Editing a nanobody against YafY

The nanobody covered a patch of helices, strands and loops where acidic side chains bordered hydrophobic ones. The surface belonged to the DNA-binding transcriptional regulator YafY from an unclassified Breznakia, and the sequence may be just one domain of it. All structures and changes in binding were computed, not measured.

Target: MRKDYRFFKLTRIPDIEMIDEYFVRDIPENIFERSDDFEMEMIQVTLLFDVSMRTRVFEKFEEEDIQIKEEGIYVYTEMPNNDLLDSYILSCGDKVKVITPDVVRTRIIEKAKKLLEKYNI

Starting nanobody: EVQLVESGGGLVQPGGSLRLSCVGSGRFRYYNRMGWYRQAPGQEPEFLARITYLGRTHYADSVKGRFTISRDLAKSTVYLQMDYLKPEDTAVYYCNAGRWFLTDRAWGQGTQVTVSS

Backbone model:
């Protein structure tokens, strides 16, 4: 049996005649979205990327925020002062270092220590 | 999702001034980089100005000193004050919005600015 999925052109998932799809559509959106307040303190950060990250840095940041120097690629930008920032930094592995501010450096170090503890190190 | 609506375009004489507005709706508070671009017929889009959440601004050399970007976060609105307008400023003006470090941007439909006698 062929199912006819209607995709919105820009990545929307079409309605499916399954029962679970109808249940999801009955829930008011704004009840769940009111807690997505990541109105978050934005903070100025300085990141130093290894030169191997050049392509990825230029894909993610505005050129006016990027300075290439001998020791690596500096990025001077604004980011949320929360777990989203920490997750981005950690996703870069050992290819990024937080230069400022200290509050972010400390958070990253603490998360790295907890990660090592999970591996009994 | 965010929707952006530009307004304030029109016909103005050389040397005149115009103030464009861009009102955002929907999930606008996730968008913390706002900018203005323009496109004249047969030309590539040109970056004009950008403002960040903390209020840092950046301008293209072609408009620095004549154009001023500003915003009112409470009204979800970004402005472009354009002074000393020249015929070369004739174009469709677009605002856009982006999230920090993401490359995806939302665009408005544009507003026509015509600088002519």
């Amino acid at each position: 049996m062929r199912k006819d999925y209607r995709f919105f052109k820009l990545t929307r998932i079409p309605d499916i005649e399954m029962i679970d799809e109808y249940f999801v559509r009955d829930i008011p959106e704004n009840i769940f979205e009111r807690s997505d307040d990541f109105e978050m303190e934005m903070i100025q950060v300085t990141l130093l990327f290894d030169v191997s990250m050049r392509t990825r840095v230029f894909e993610k940041f505005e050129e006016e925020d990027i300075q290439i120097k001998e020791e690596g690629i500096y990025v001077y930008t604004e980011m949320p002062n929360n777990d989203l920032l920490d997750s981005y930094i950690l996703s870069c592995g050992d290819k990024v270092k937080v230069i400022t501010p200290d509050v972010v450096r400390t958070r990253i170090i603490e998360k790295a220590k907890k990660l090592l503890e999970k591996y009994n190190i | 999702e965010v929707q952006l609506v530009e307004s304030g375009g029109g016909l103005v004489q050389p040397g005149g001034s115009l103030r464009l507005s861009c009102v955002g709706s929907g999930r606008f508070r996730y968008y913390n980089r706002m900018g203005w671009y323009r496109q004249a017929p047969g030309q590539e889009p040109e970056f004009l100005a950008r403002i960040t959440y903390l209020g840092r601004t950046h301008y293209a050399d072609s408009v620095k000193g004549r154009f001023t970007i500003s915003r009112d976060l409470a009204k979800s609105t970004v402005y472009l004050q354009m002074d000393y307008l020249k015929p070369e400023d004739t174009a469709v003006y677009y605002c856009n919005a982006g999230r920090w470090f993401l490359t995806d941007r939302a665009w408005g439909q544009g507003t026509q600015v015509t600088v002519s006698s």

Numbering ran sequentially along each chain, without an antibody scheme. Every edit was on the binder, and each candidate was compared with the working design, the best so far.

1. Per the model, Y30F with L54Q probably impaired recognition severely. In CDR1, Y30 had hydrogen-bonded to target D36; in CDR2, L54 had rested against target M42 and E78. Losing a hydroxyl or a hydrophobic contact could have mattered, but no reliable pose emerged.

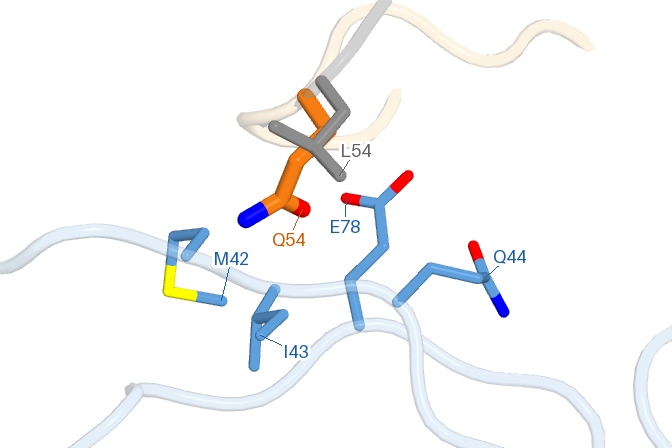
L54Q laid onto the earlier pose near target M42, I43, Q44 and E78, with the old side chain gray, the new orange and target residues blue. In every panel, a dashed line is a polar contact in that particular model; the text counts only contacts that most of the models share.

2. Y30L, T103D and R105D: predicted binding about level. The bond from Y30 to target D36 disappeared, as did the salt bridge from CDR3's R105 to target E62, while position 103 stayed peripheral. In the shifted pose, binder W100 gained target K60 and L54 lost target M42. Neither polar link seemed essential here. The starting design stayed.

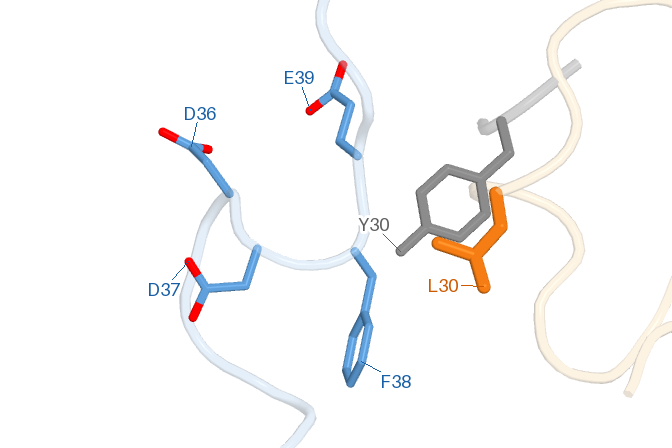
Y30L near target D36, D37, F38 and E39.

3. The T52E/R105H variant may well have bound far less tightly, as modelled. CDR2's T52 had hydrogen-bonded to target E78, and R105 had paired with target E62. A glutamate facing E78 could have been repelled, though no dependable pose showed this.

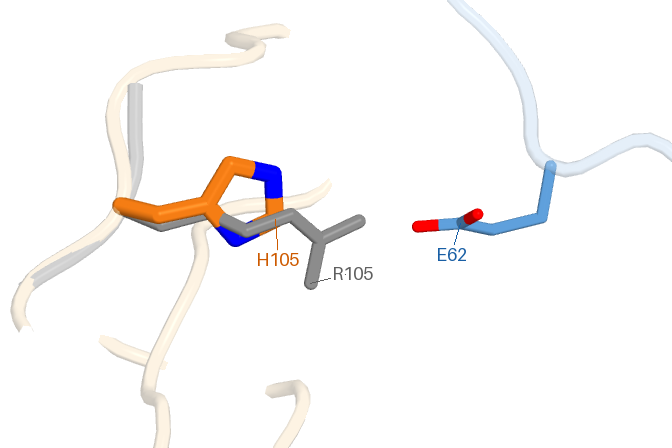
R105H laid onto the earlier pose near target E62.

4. R33K with G55H seemed to help predicted binding. In CDR1, R33 had only brushed target E62, whereas lysine formed a salt bridge with it as the pose moved. Position 55 in CDR2 had no lasting contact before or after. The bridge was a plausible but unisolated cause. This became the working design.

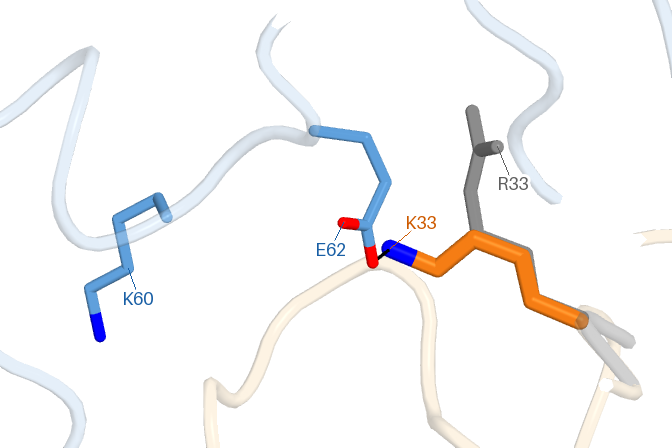
R33K near target K60 and E62, with the old binder laid onto the new pose.

5. Per the model, Y53Q with F101L probably enhanced recognition. Q53 retained tyrosine's contact with target M42 and backbone bond to E78, adding contact with target E39 and a hydrogen bond to the M40 backbone. In CDR3, F101 had by then only grazed target K60; leucine settled against target F61 and Y88, aromatics suited to a hydrophobic partner. Both edits were carried forward.

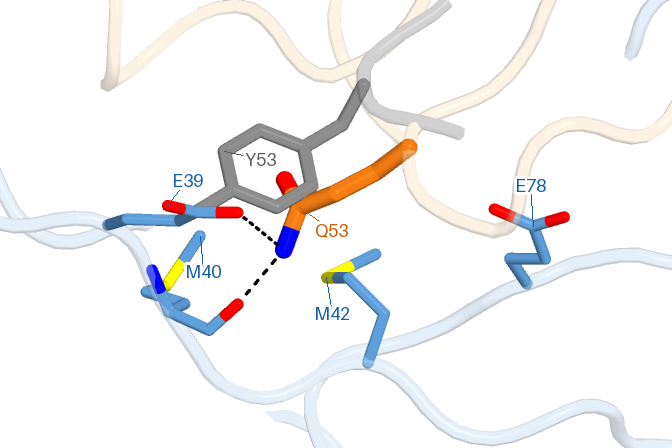
Y53Q near target E39, M40, M42 and E78.

6. T52P and G98K: predicted binding sharply down. Proline gave up threonine's hydrogen bond to target E78 and scarcely reached it. In CDR3, K98 bridged to target E62 where glycine had made no stable contact. Binder N32 and H55 gained bonds to target E78, but Q53 and R56 lost theirs to target M40 and Q44.

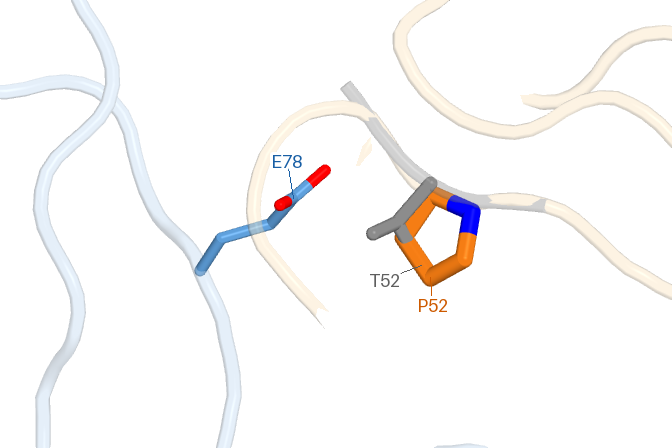
T52P near target E78, with the old binder laid onto the new pose.

7. The T52P/L54I/L102G variant may well have bound more tightly, as modelled. P52 lay against target E78 without threonine's hydrogen bond. I54 kept leucine's contacts and added target Q44, which binder H55 now also engaged. Where L102 had skimmed target K60, glycine bonded to it backbone to backbone, perhaps by allowing a closer approach. All three edits joined the working design. Proline's presence here cast suspicion on G98K in candidate 6.

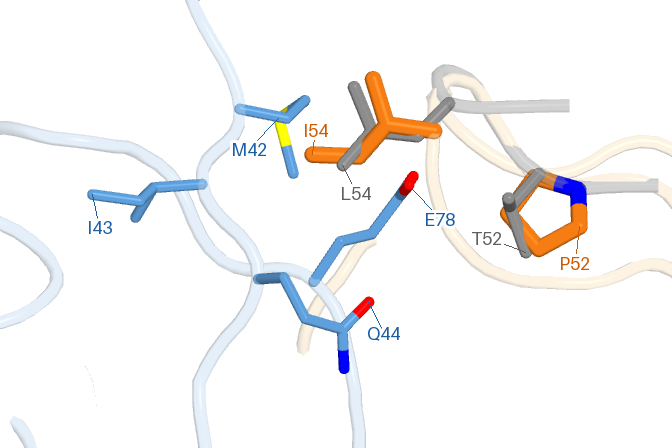
L54I and T52P near target M42, I43, Q44 and E78, with the old binder laid onto the new pose.

8. R29F with G98K seemed to hurt predicted binding badly. F29 in CDR1 covered target F38, E39 and M40, where arginine had hardly reached F38. K98 again bridged to target E62, but binder G102 lost its bond to target K60. Replacing G98 may have distorted CDR3.

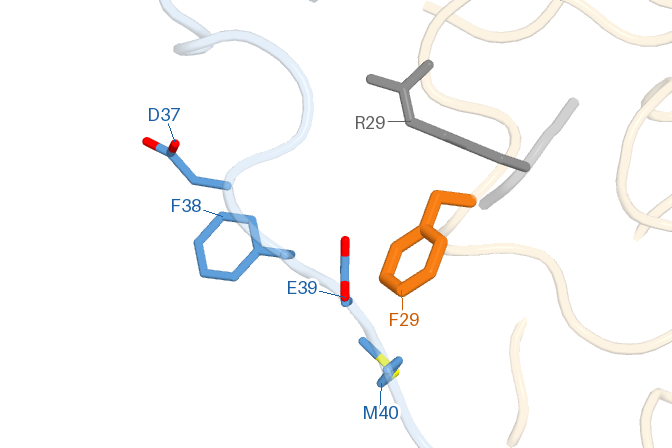
R29F near target D37, F38, E39 and M40.

9. Per the model, T103D with R105E probably impaired recognition. Position 103 remained marginal, the bridge from R105 to target E62 vanished, and binder L101 slipped off target K60. Added acid plausibly suited this acidic surface poorly, although candidate 2 had tolerated similar edits.

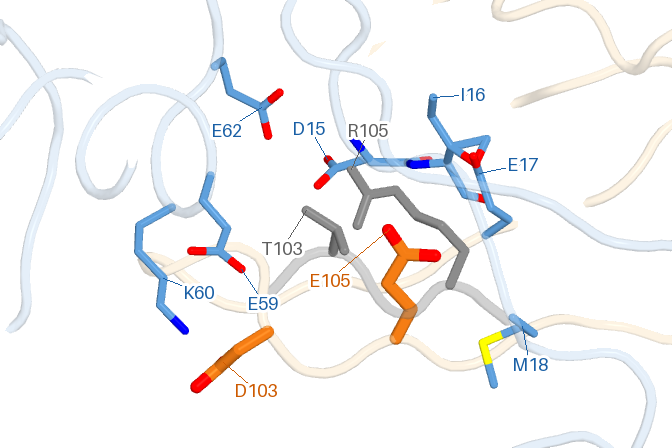
R105E and T103D with target D15, I16, E17, M18, E59, K60 and E62.

10. N32H and T103D: predicted binding down. In CDR1, histidine kept asparagine's contact with target M42 and added M40, but dropped the hydrogen bond to target E78. Position 103 still only skirted target E59, and binder W100 lost target Y88. Either loss could have contributed.

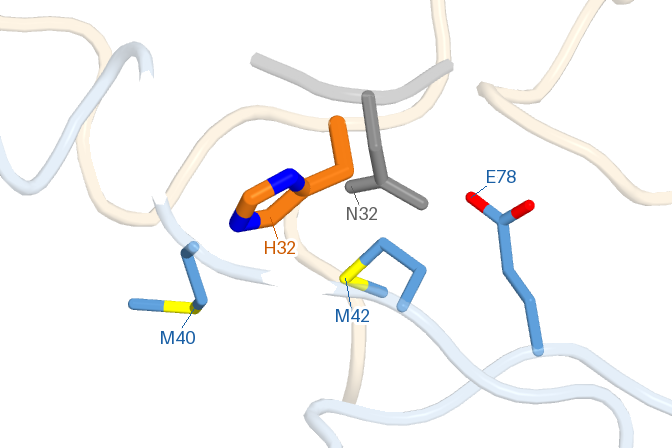
N32H near target M40, M42 and E78.

11. The N32H/G98K variant may well have bound much less tightly, as modelled. This time H32 preserved the bond to target E78. K98 pressed against target E62, and binder R50 lost its contact and salt bridge there, suggesting competition. Every candidate carrying G98K had fallen steeply, though always alongside another edit.

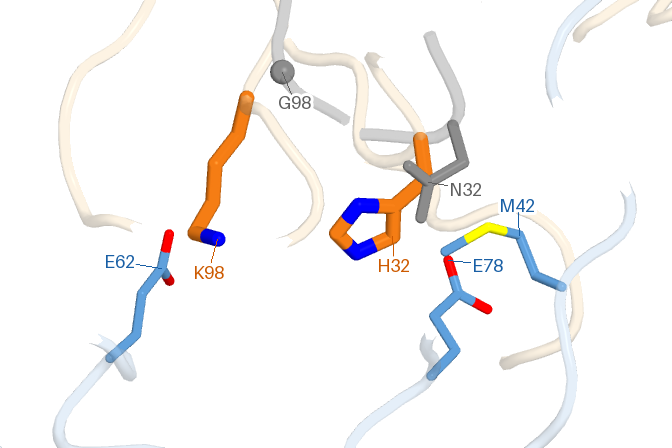
N32H and G98K near target M42, E62 and E78.

12. W100E with T103K seemed to hurt predicted binding greatly. T103 had been peripheral, but W100 had spanned target M79, P80, L84 and Y88. Glutamate was presumably a poor substitute on that hydrophobic patch; no trustworthy pose was found.

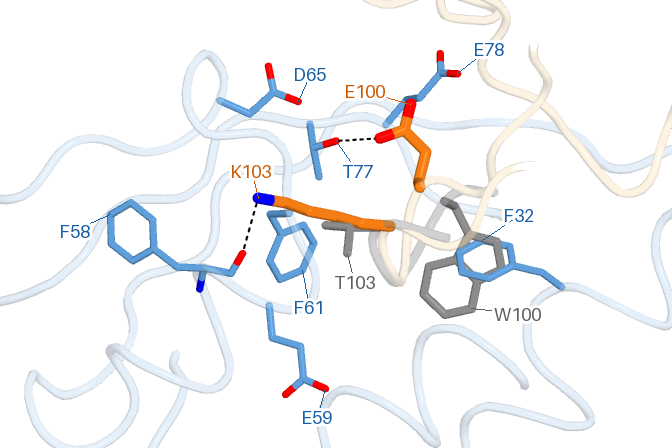
W100E and T103K with target F32, F58, E59, F61, D65, T77 and E78.

13. Per the model, H55G with L101Y probably impaired recognition. H55 had come to lie along target Y76, T77 and E78, hydrogen-bonding to target Q44, D65 and the Y76 backbone. Glycine retained only a backbone bond to E78. Y101 touched the same residues as leucine, making the missing histidine the likelier cause.

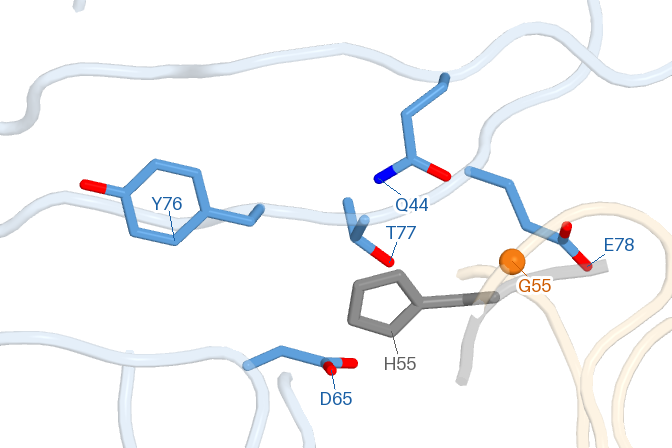
H55G near target Q44, D65, Y76, T77 and E78.

14. N32D, L101I and D104W: predicted binding far down. N32 had bonded to target E78, L101 had rested on target K60, F61 and Y88, and D104 had held no contact. Aspartate might have repelled E78, but the pose was too uncertain to assign a cause.

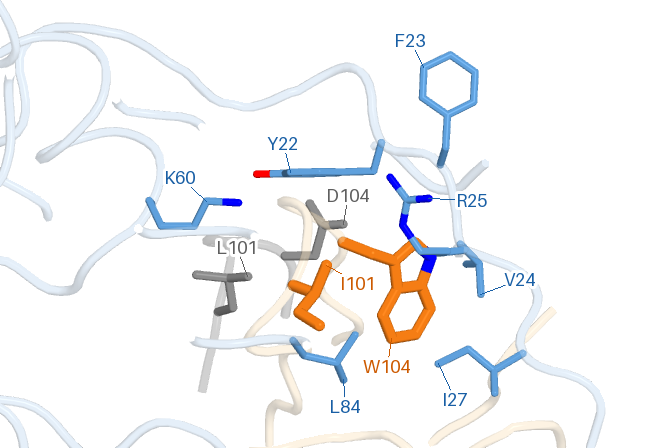
L101I and D104W with target Y22, F23, V24, R25, I27, K60 and L84.

15. The R29G/I54G variant may well have bound far less tightly, as modelled. Position 29 stayed marginal. G54 kept the backbone bond to target E78 but lost isoleucine's packing across target M42, I43, Q44 and E78. Binder N32, K33 and H55 also lost polar links, suggesting that I54 had helped seat the binder.

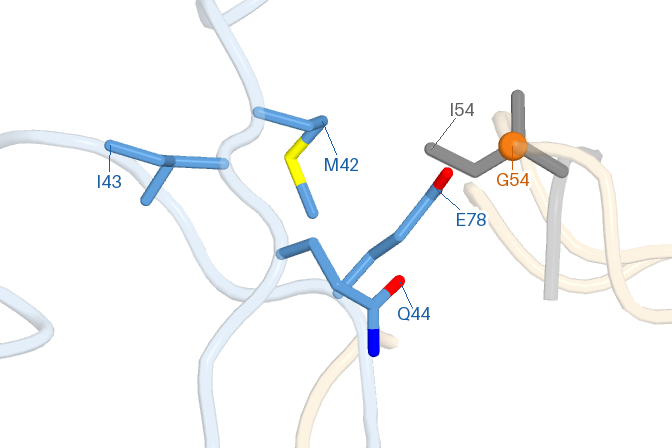
I54G near target M42, I43, Q44 and E78.

16. M34V, T103D and R105E seemed to hurt predicted binding severely, leaving no credible pose. The acidic pair, which removed the partner of target E62 at 105, had cost less in candidate 9. M34 in CDR1 had no regular target contact, so valine may have disturbed the nanobody internally.

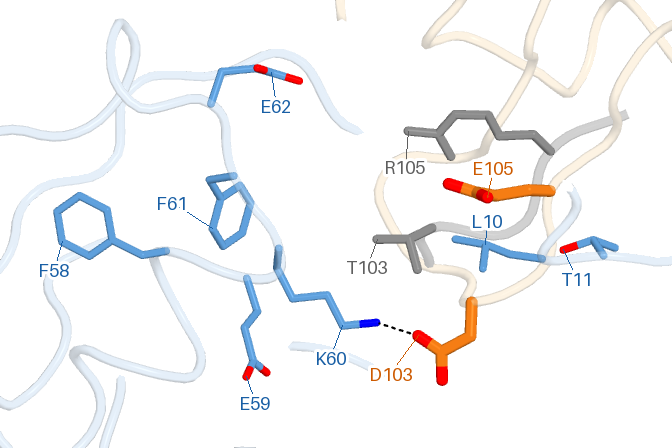
T103D and R105E with target L10, T11, F58, E59, K60, F61 and E62.

Candidate 7 was the best overall, carrying R33K, T52P, Y53Q, L54I, G55H, F101L and L102G. It was predicted to bind far better than the start, with moderate confidence in its interface.

Final nanobody: EVQLVESGGGLVQPGGSLRLSCVGSGRFRYYNKMGWYRQAPGQEPEFLARIPQIHRTHYADSVKGRFTISRDLAKSTVYLQMDYLKPEDTAVYYCNAGRWLGTDRAWGQGTQVTVSS

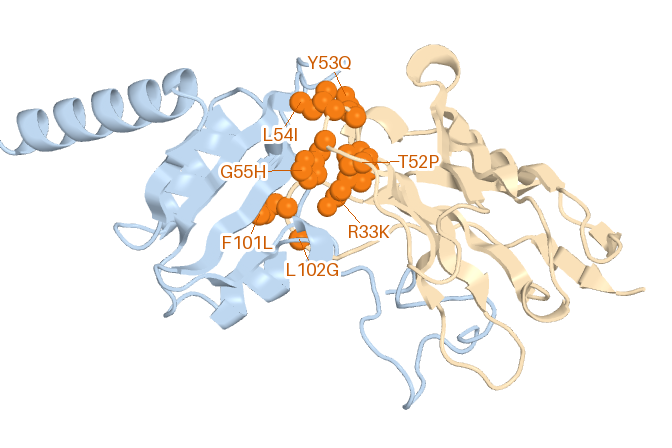
The final complex, with the target pale blue, the binder pale orange and side chains differing from the start as orange spheres.

Although no edit was tested singly, the predictions favored a CDR2 fitted to the target's strands: proline at binder 52, glutamine at 53, a branched hydrophobic side chain at 54 and histidine at 55, with N32 also bonding to target E78. They favored W100 and L101 over the target's hydrophobic patch around F61, M79, L84 and Y88, and glycine at 102 beside the target K60 backbone. Basic side chains at binder 33, 50, 56 and 105 complemented target E62, E64 and D65. They disfavored candidates with lysine at 98, glycine at 54 or 55, or acids at 32, 52 or 100 and, less consistently, at 103 and 105.